Target, an HPt domain-containing protein from Cytophagales: MYQLISPQTIIQYFGDDDEEMLREMIQIIIDTNLHDLKQLKQYYDNEEYAVIKKKCHKAKPSMSYVGAMKTRKLLEEIEGNLENSFDTYQELLRQIDIIEQELKNFLKSI

Starting nanobody, numbered sequentially along its chain: EVQLVESGGGLVQAGGSLRLSCVASGIDLDDDFLAWYRQPPGNERDWVATIFGYLTFYADSVKGRFTVSRDNAKNTLYLQMNSLEPEDTATYYCWDASYEIWGQGTLVTVSS

The predicted pose of the binder on its target:
């Protein structure tokens, strides 16, 4: 059972006839988008809001393609109010941990 | 001032080739989900191809004939179309998933 991602959405976008390509795509999302989002606290500390905005913005399609629409909404909220978004960012971190685990579980199931 | 501009469309005979370009301004195409769509006359927009990092994905109808690629130095997305068929006739659009923007489109007409 998946709370945040949607395996149906992933298969709908990328198909199920090339498991290796699907694994590579999901691994890139984990290693780039999710990794980058875990690293934003330093930019909040230094008030580098342009970097935060860019990283959140770039991660939105990946969240949509894995069906994580609640998490995509948090990214939109952060982008819309960068200077007051640290509490929202803390919730984003919690959801990203869940998404990463769910993506790894999905990869085991295929 | 984010903009995508397609070019390279035109009239081509069946079996021919075309290369479409999509030049981006105001955004950086690196590590984005970038796609080509096409809209046949009187029909809905259909997905054609996507590129993400080094990975490429294609609709079944174009596999083996079309190749999507990206030149980061030129901030340009390409679609190489080979072995064109009349059914490929459509307005072709590039799409950037991060910014959710479309280009204006470029018309491809494939004659018998």
């Amino acid at each position: 059972m998946y709370q945040l991602i949607s395996p149906q959405t992933i298969i709908q976008y990328f198909g199920d006839d090339d498991e290796e390509m699907l694994r590579e795509m999901i691994q890139i999302i984990i290693d780039t988008n999710l990794h980058d989002l875990k690293q934003l606290k330093q930019y909040y500390d230094n008030e580098e809001y342009a970097v935060i905005k860019k990283k959140c913005h770039k991660a939105k399609p990946s969240m949509s393609y894995v069906g994580a629409m609640k998490t995509r909404k948090l990214l939109e909220e952060i982008e819309g109010n960068l200077e007051n978004s640290f509490d929202t960012y803390q919730e984003l971190l919690r959801q990203i941990d869940i998404i990463e685990q769910e993506l790894k579980n999905f990869l085991k199931s295929i | 001032e984010v903009q995508l501009v397609e070019s390279g469309g035109g009239l081509v005979q069946a079996g021919g080739s075309l290369r479409l370009s999509c030049v981006a301004s105001g955004i950086d195409l690196d590590d984005d989900f970038l796609a080509w769509y096409r809209q046949p006359p009187g029909n809905e927009r259909d997905w054609v191809a996507t590129i993400f990092g080094y990975l490429t994905f294609y609709a079944d109808s174009v596999k083996g004939r079309f190749t999507v690629s990206r030149d980061n130095a030129k901030n340009t997305l390409y679609l190489q179309m080979n072995s064109l068929e009349p059914e490929d006739t459509a307005t072709y659009y590039c799409w950037d998933a991060s910014y959710e923007i479309w280009g204006q489109g470029t018309l491809v007409t494939v004659s018998s």

None of these binders has been made or tested, and all structures and outcomes are computed predictions.

## Trial 1: F33V and A97M

F33V with A97M is predicted to impair binding, so the starting design remains the current lead. In that design, F33 in CDR1 rests against target F14, P61, S62 and Y65, and A97 in CDR3 also touches P61. The variant has no reliably modelled pose. Valine may be too small to stand in for the ring, or methionine may crowd the proline, but the two effects cannot be separated.

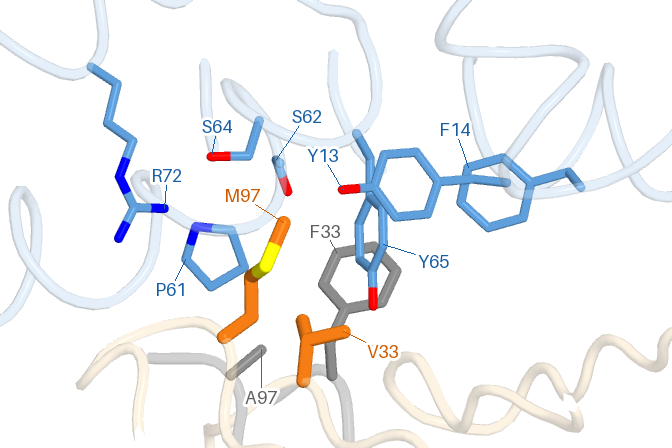
F33V and A97M near target F14, P61, S62 and Y65, with old side chains in gray, new ones in orange and target residues in blue. These views use one predicted model apiece and draw its polar contacts as dashes; the text goes by what most predictions agree on, which may be fewer bonds.

## Trial 2: D28H and F57M

The D28H/F57M variant is expected to bind less avidly than the current lead and is dropped. D28 in CDR1 has a backbone hydrogen bond with target K58, while F57 in CDR2 lies against target F14 and M21. The variant's placement is uncertain. Losing a negative charge near the lysine could matter, as could trading a flat ring for a flexible chain.

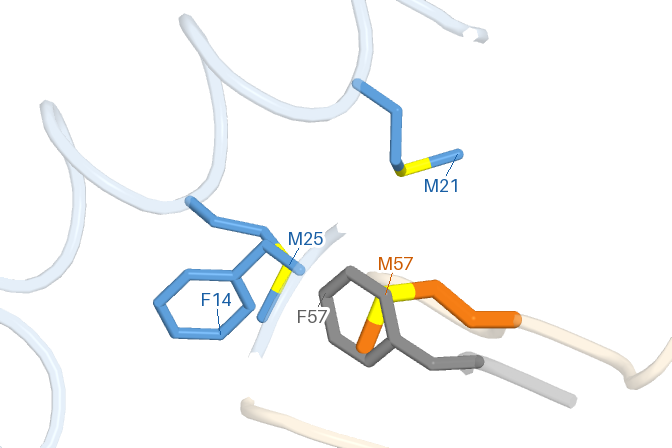
F57M beside target F14, M21 and M25.

## Trial 3: E100W

In this binder, E100W reduces predicted binding and is not kept. E100 in CDR3 forms a salt bridge with target R72, which a bulky, neutral tryptophan cannot reproduce. That suggests the charge pair is useful, although no dependable pose shows where the new ring goes.

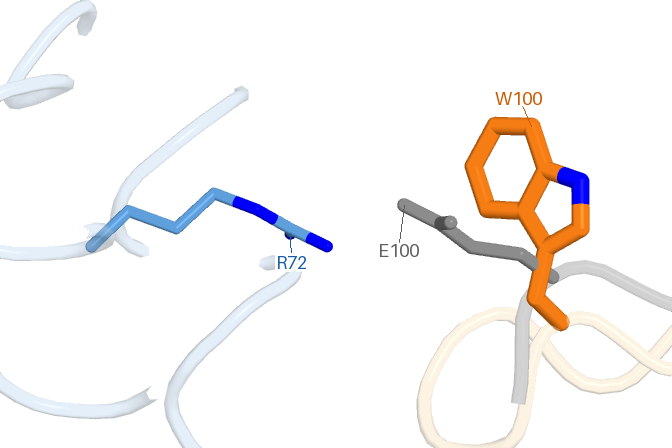
E100W beside target R72.

## Trial 4: Y54L and F57R

For Y54L with F57R, the computed consequence for complex formation is a loss, and the current lead stands. Both positions are in CDR2, where Y54 contacts target I28 and F57 contacts target F14 and M21. The new contacts cannot be established. Arginine plausibly suits that nonpolar patch poorly, but the leucine may share the blame.

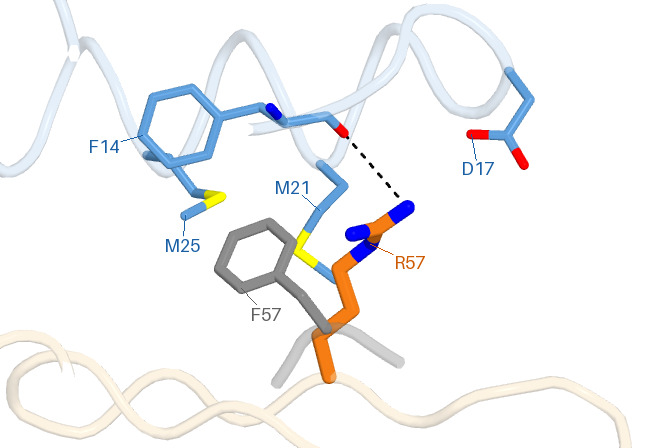
F57R with target F14, D17, M21 and M25.

## Trial 5: L55V

Against this target, the L55V variant is predicted to be a far better binder, and it becomes the current lead. L55 in CDR2 touches target E24, M25 and I28. Valine keeps E24 and M25 but exchanges I28 for M21. Meanwhile, binder F33 gains target M25 and leaves P61. The shorter, beta-branched side chain may let the nanobody settle more snugly against this helix, which would explain how a small replacement affects another loop.

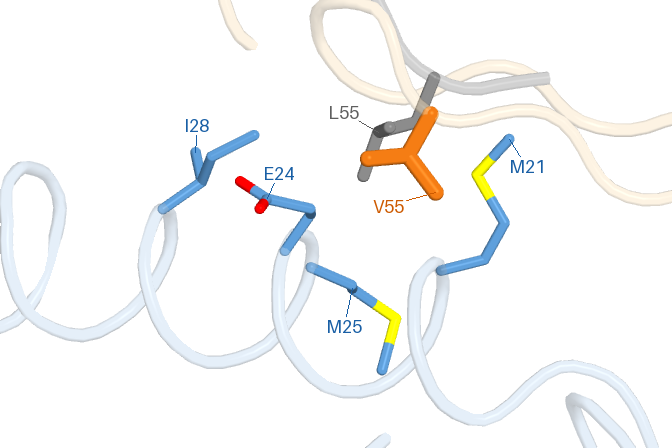
L55V among target M21, E24, M25 and I28.

## Trial 6: D28R and F57E

D28R with F57E brings a large predicted impairment, and neither is retained. In the current lead, D28 has its backbone hydrogen bond with target K58, and F57 covers target F14, M21 and M25. No trustworthy pose emerges for the variant. Either change could be costly, since arginine brings positive charge toward a lysine and glutamate puts a carboxylate on a hydrophobic surface.

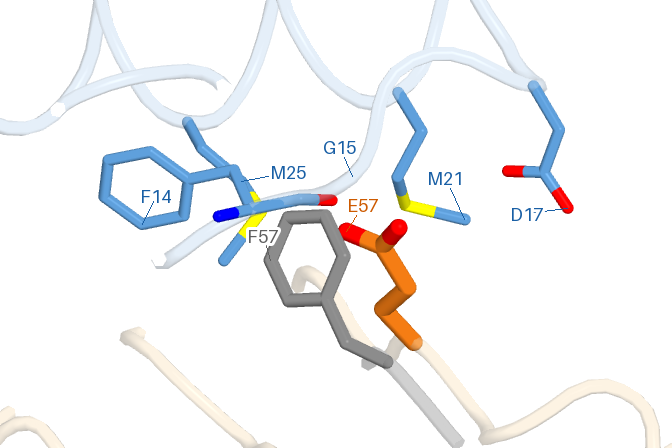
F57E with target F14, D17, M21 and M25.

## Trial 7: D30A and F33W

The D30A/F33W variant is expected to bind more avidly than the current lead, and both CDR1 replacements carry forward. A30 preserves the backbone hydrogen bond with target K58, which needs no acidic side chain. W33 still lies against target F14, M25 and Y65, reaches P61, and now hydrogen bonds to S62. Elsewhere, binder Y54 loses a hydrogen bond to target E24, and binder K63 loses a salt bridge to target D17. The indole's broader face and NH donor offer a plausible explanation for the gain, though D30A may also contribute.

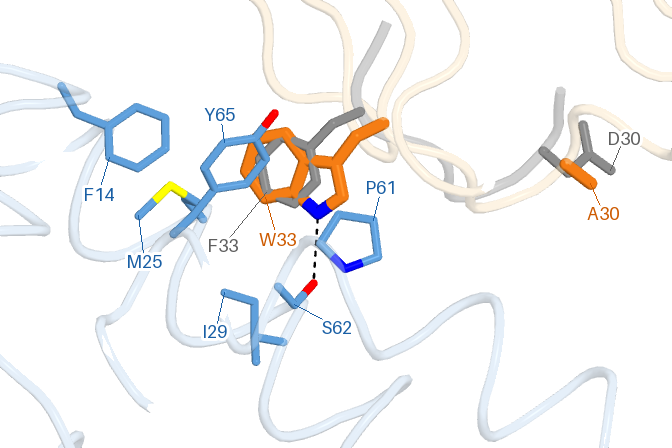
F33W and D30A with target F14, M25, P61, S62 and Y65.

## Trial 8: F52W

In this binder, F52W sharply reduces predicted binding, so the current lead is unchanged. F52 in CDR2 sits against target I28 and I29. The tryptophan variant cannot be placed with confidence, leaving no new contacts to explain the result. The larger ring may be hard to accommodate with the loop as it stands.

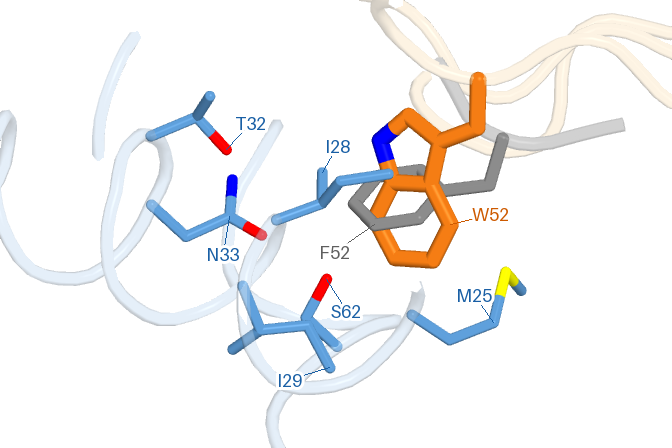
F52W near target M25, I28, I29, T32 and N33.

## Trial 9: G53V and Y54R

G53V and Y54R together give a computed gain in complex formation, and both enter the current lead. In CDR2, G53 only grazes target I28, whereas valine supplies a side chain that rests on it. R54 keeps the tyrosine's contacts with target E24 and I28 and adds a salt bridge to E24. The bridge from binder K63 to target D17 also returns. Arginine seems well matched here, with an aliphatic stem for the isoleucine and a charged tip for the glutamate, but the credit belongs to the pair.

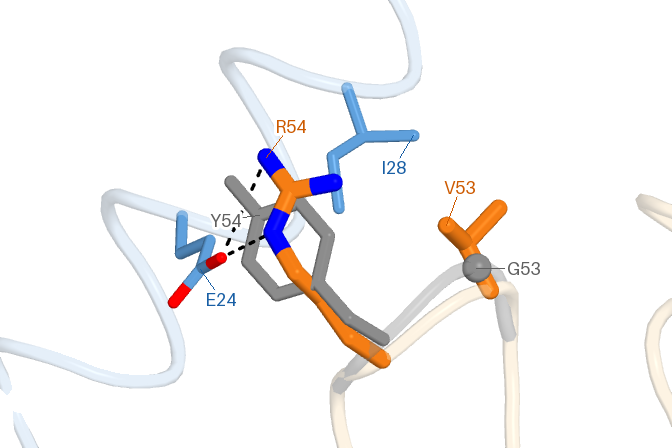
G53V and Y54R beside target E24 and I28.

## Trial 10: F52W

Built on the current lead, the F52W variant is predicted to be the better binder and takes its place. W52 retains target I28 and I29 and extends to M25, while binder F57 picks up target L22. The gain comes although binder D28 loses its backbone hydrogen bond with target K58, and framework D60 approaches the like-charged target D17.

The same replacement fares very badly in trial 8, and the backgrounds differ only by G53V and Y54R. These neighbours may shape or anchor CDR2 so that the indole fits. A rejected replacement can be worth revisiting once nearby residues change.

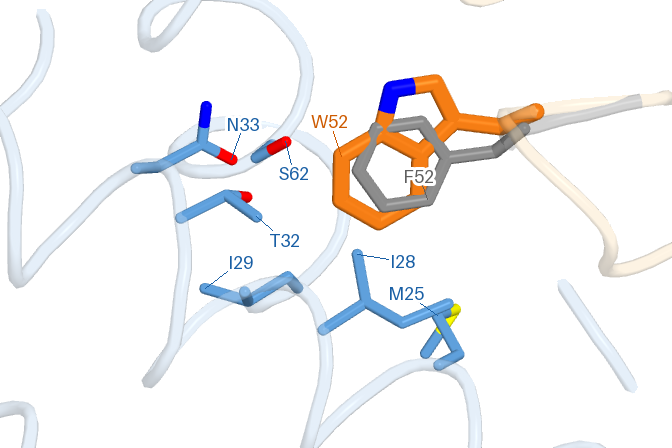
F52W with target M25, I28, I29, T32 and N33.

## Trial 11: F57I

F57I is a probable impairment to modelled binding and is set aside. F57 spans target F14, M21, L22 and M25, but isoleucine reaches only F14 and M21. Binder V55 also loses touch with target E24. Added contacts from binder D28 and D32 to target K58 apparently do not compensate, suggesting that the ring's coverage of this hydrophobic patch matters more.

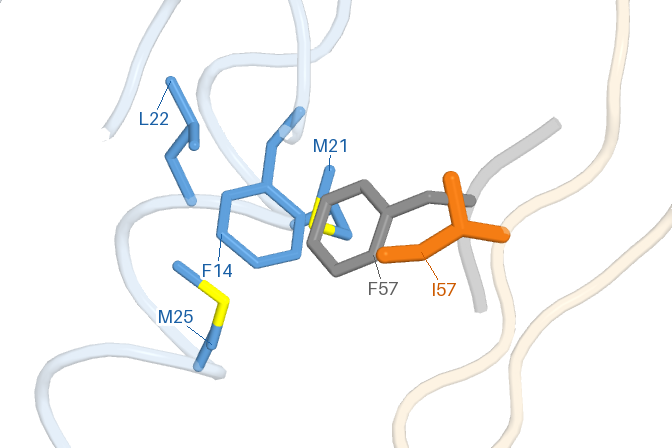
F57I among target F14, M21, L22 and M25.

## Trial 12: A30L

The A30L variant is expected to bind about as well as the current lead, which keeps alanine. A30 has a backbone hydrogen bond with target K58, whereas leucine only brushes that residue. This CDR1 position seems to lie at the rim, where extra hydrophobic bulk finds little to cover.

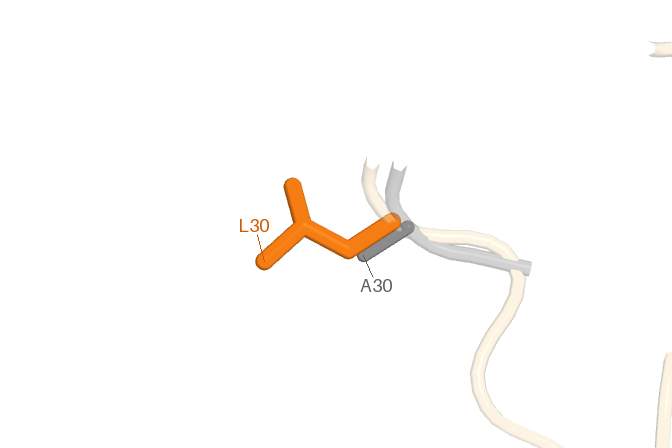
A30L, with no target residue near enough to be drawn.

## Trial 13: Y99L

In this binder, Y99L leaves predicted binding essentially unaltered and is not adopted. Y99 in CDR3 leans on target H57, while leucine hardly reaches it. The aromatic contact therefore appears to contribute little.

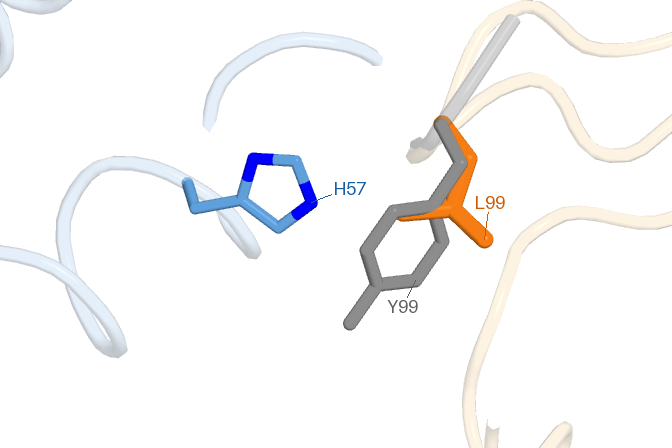
Y99L beside target H57.

## Trial 14: S98R and E100D

For S98R with E100D, the computed consequence is a large loss in complex formation, and both are discarded. In CDR3, S98 nestles against target H57 with a backbone hydrogen bond, and E100 pairs with target R72. The variant has no convincing pose. Arginine may be too bulky or too positive near target H57 and K58, and aspartate, though still acidic, may fall short of R72.

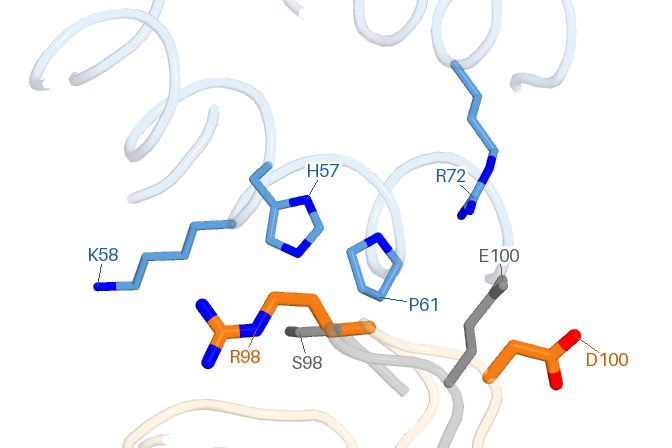
S98R and E100D with target H57, K58, P61 and R72.

## Trial 15: A30S and Y99L

The A30S/Y99L variant is modelled as about as good a binder as the current lead, which stays in place. S30 gives up the backbone hydrogen bond with target K58 and makes no lasting contact, and L99 again only skims target H57. That both contacts can fade together supports the view that they are peripheral.

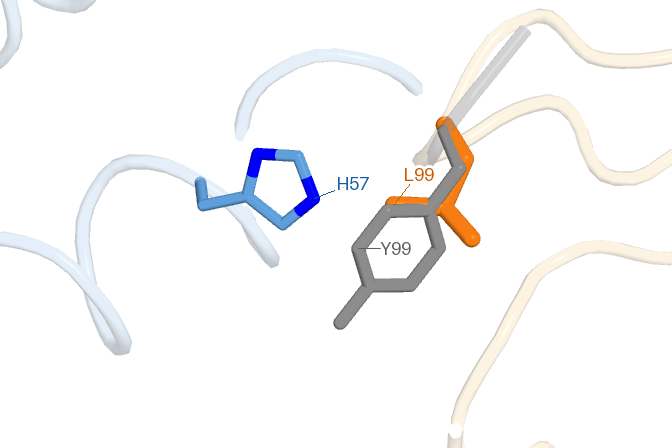
Y99L next to target H57.

## Trial 16: D32P and S98A

D32P with S98A is predicted to impair binding severely, and neither carries forward. D32 in CDR1 forms a salt bridge with target K58, and S98 contacts target H57. Proline removes the charge and restricts the backbone, while alanine removes a hydroxyl that could help organise CDR3. With the variant's pose unresolved, either or both could be responsible.

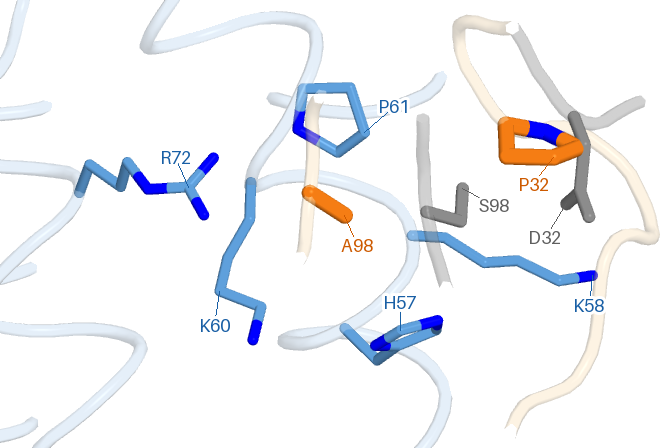
D32P and S98A with target H57, K58, K60 and P61.

## Trial 17: R54H and F57V

The R54H/F57V variant is expected to bind less avidly than the current lead and is dropped. H54 still touches target E24, but a hydrogen bond replaces the salt bridge, and the contact with target I28 disappears. V57, like isoleucine before it, holds target F14 and M21 while losing L22 and M25. Shorter reach at both CDR2 positions may account for the decline.

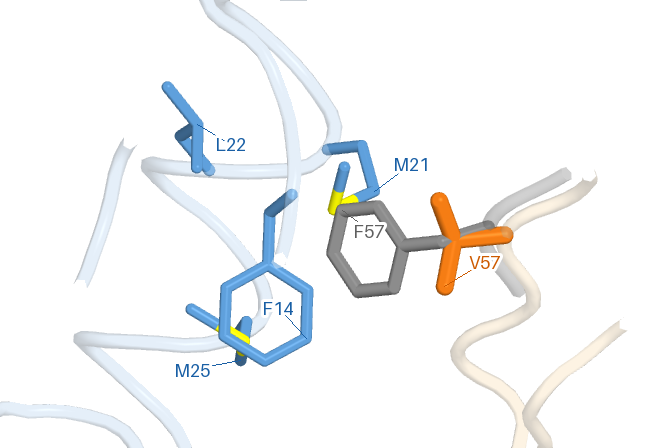
F57V among target F14, M21, L22 and M25.

## Trial 18: F57Y

In this binder, F57Y greatly reduces predicted binding, and phenylalanine stays. Tyrosine keeps target F14 and M21 but loses L22 and M25, while binder D28 and D32 gain contacts with target K58. These changes resemble those of F57I, so contacts alone do not explain the larger penalty. The added hydroxyl may crowd the patch or be buried without a hydrogen-bonding partner.

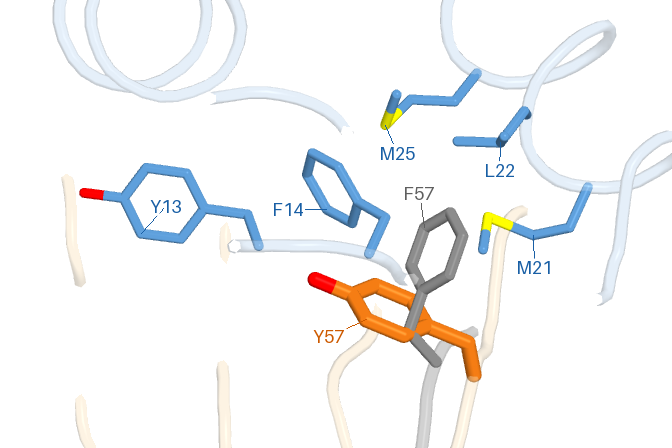
F57Y with target Y13, F14, M21, L22 and M25.

## The resulting design

The best design overall carries D30A, F33W, F52W, G53V, Y54R and L55V. It is predicted to bind far better than the starting nanobody, and its interface is modelled with confidence.

Final sequence: EVQLVESGGGLVQAGGSLRLSCVASGIDLADDWLAWYRQPPGNERDWVATIWVRVTFYADSVKGRFTVSRDNAKNTLYLQMNSLEPEDTATYYCWDASYEIWGQGTLVTVSS

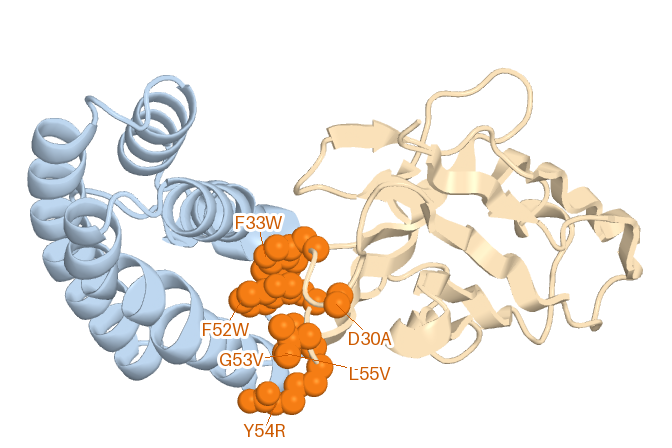
The whole final complex, with the target in pale blue, the binder in pale orange and side chains that differ from the start as orange spheres.

## What this target wants from a binder

The predictions favor close hydrophobic coverage of the surface around target M25, supplied by binder positions 33, 52, 55 and 57. Tryptophan at 33, introduced together with A30, spans target F14, M25, P61 and Y65 and hydrogen bonds to S62. Valine is strongly preferred to leucine at 55. Valine at 53 and arginine at 54 help as a pair, covering target I28 and engaging E24, and tryptophan at 52 is favored only with that pair present. Phenylalanine suits position 57: isoleucine and tyrosine each do worse alone, as does every double replacement that removes it.

Around this core, the favored designs keep acidic residues at binder 32 and 100, facing target K58 and R72, and a small serine at 98 against target H57. Of these three, only position 100 is tested alone. Binder positions 30 and 99 look more forgiving, accepting leucine or serine in place of A30 and leucine in place of Y99 without benefit.

The predictions argue against smaller, polar or charged side chains at binder 57, against giving up the flanking salt bridges, and against enlarging position 52 without regard to its neighbours in the loop.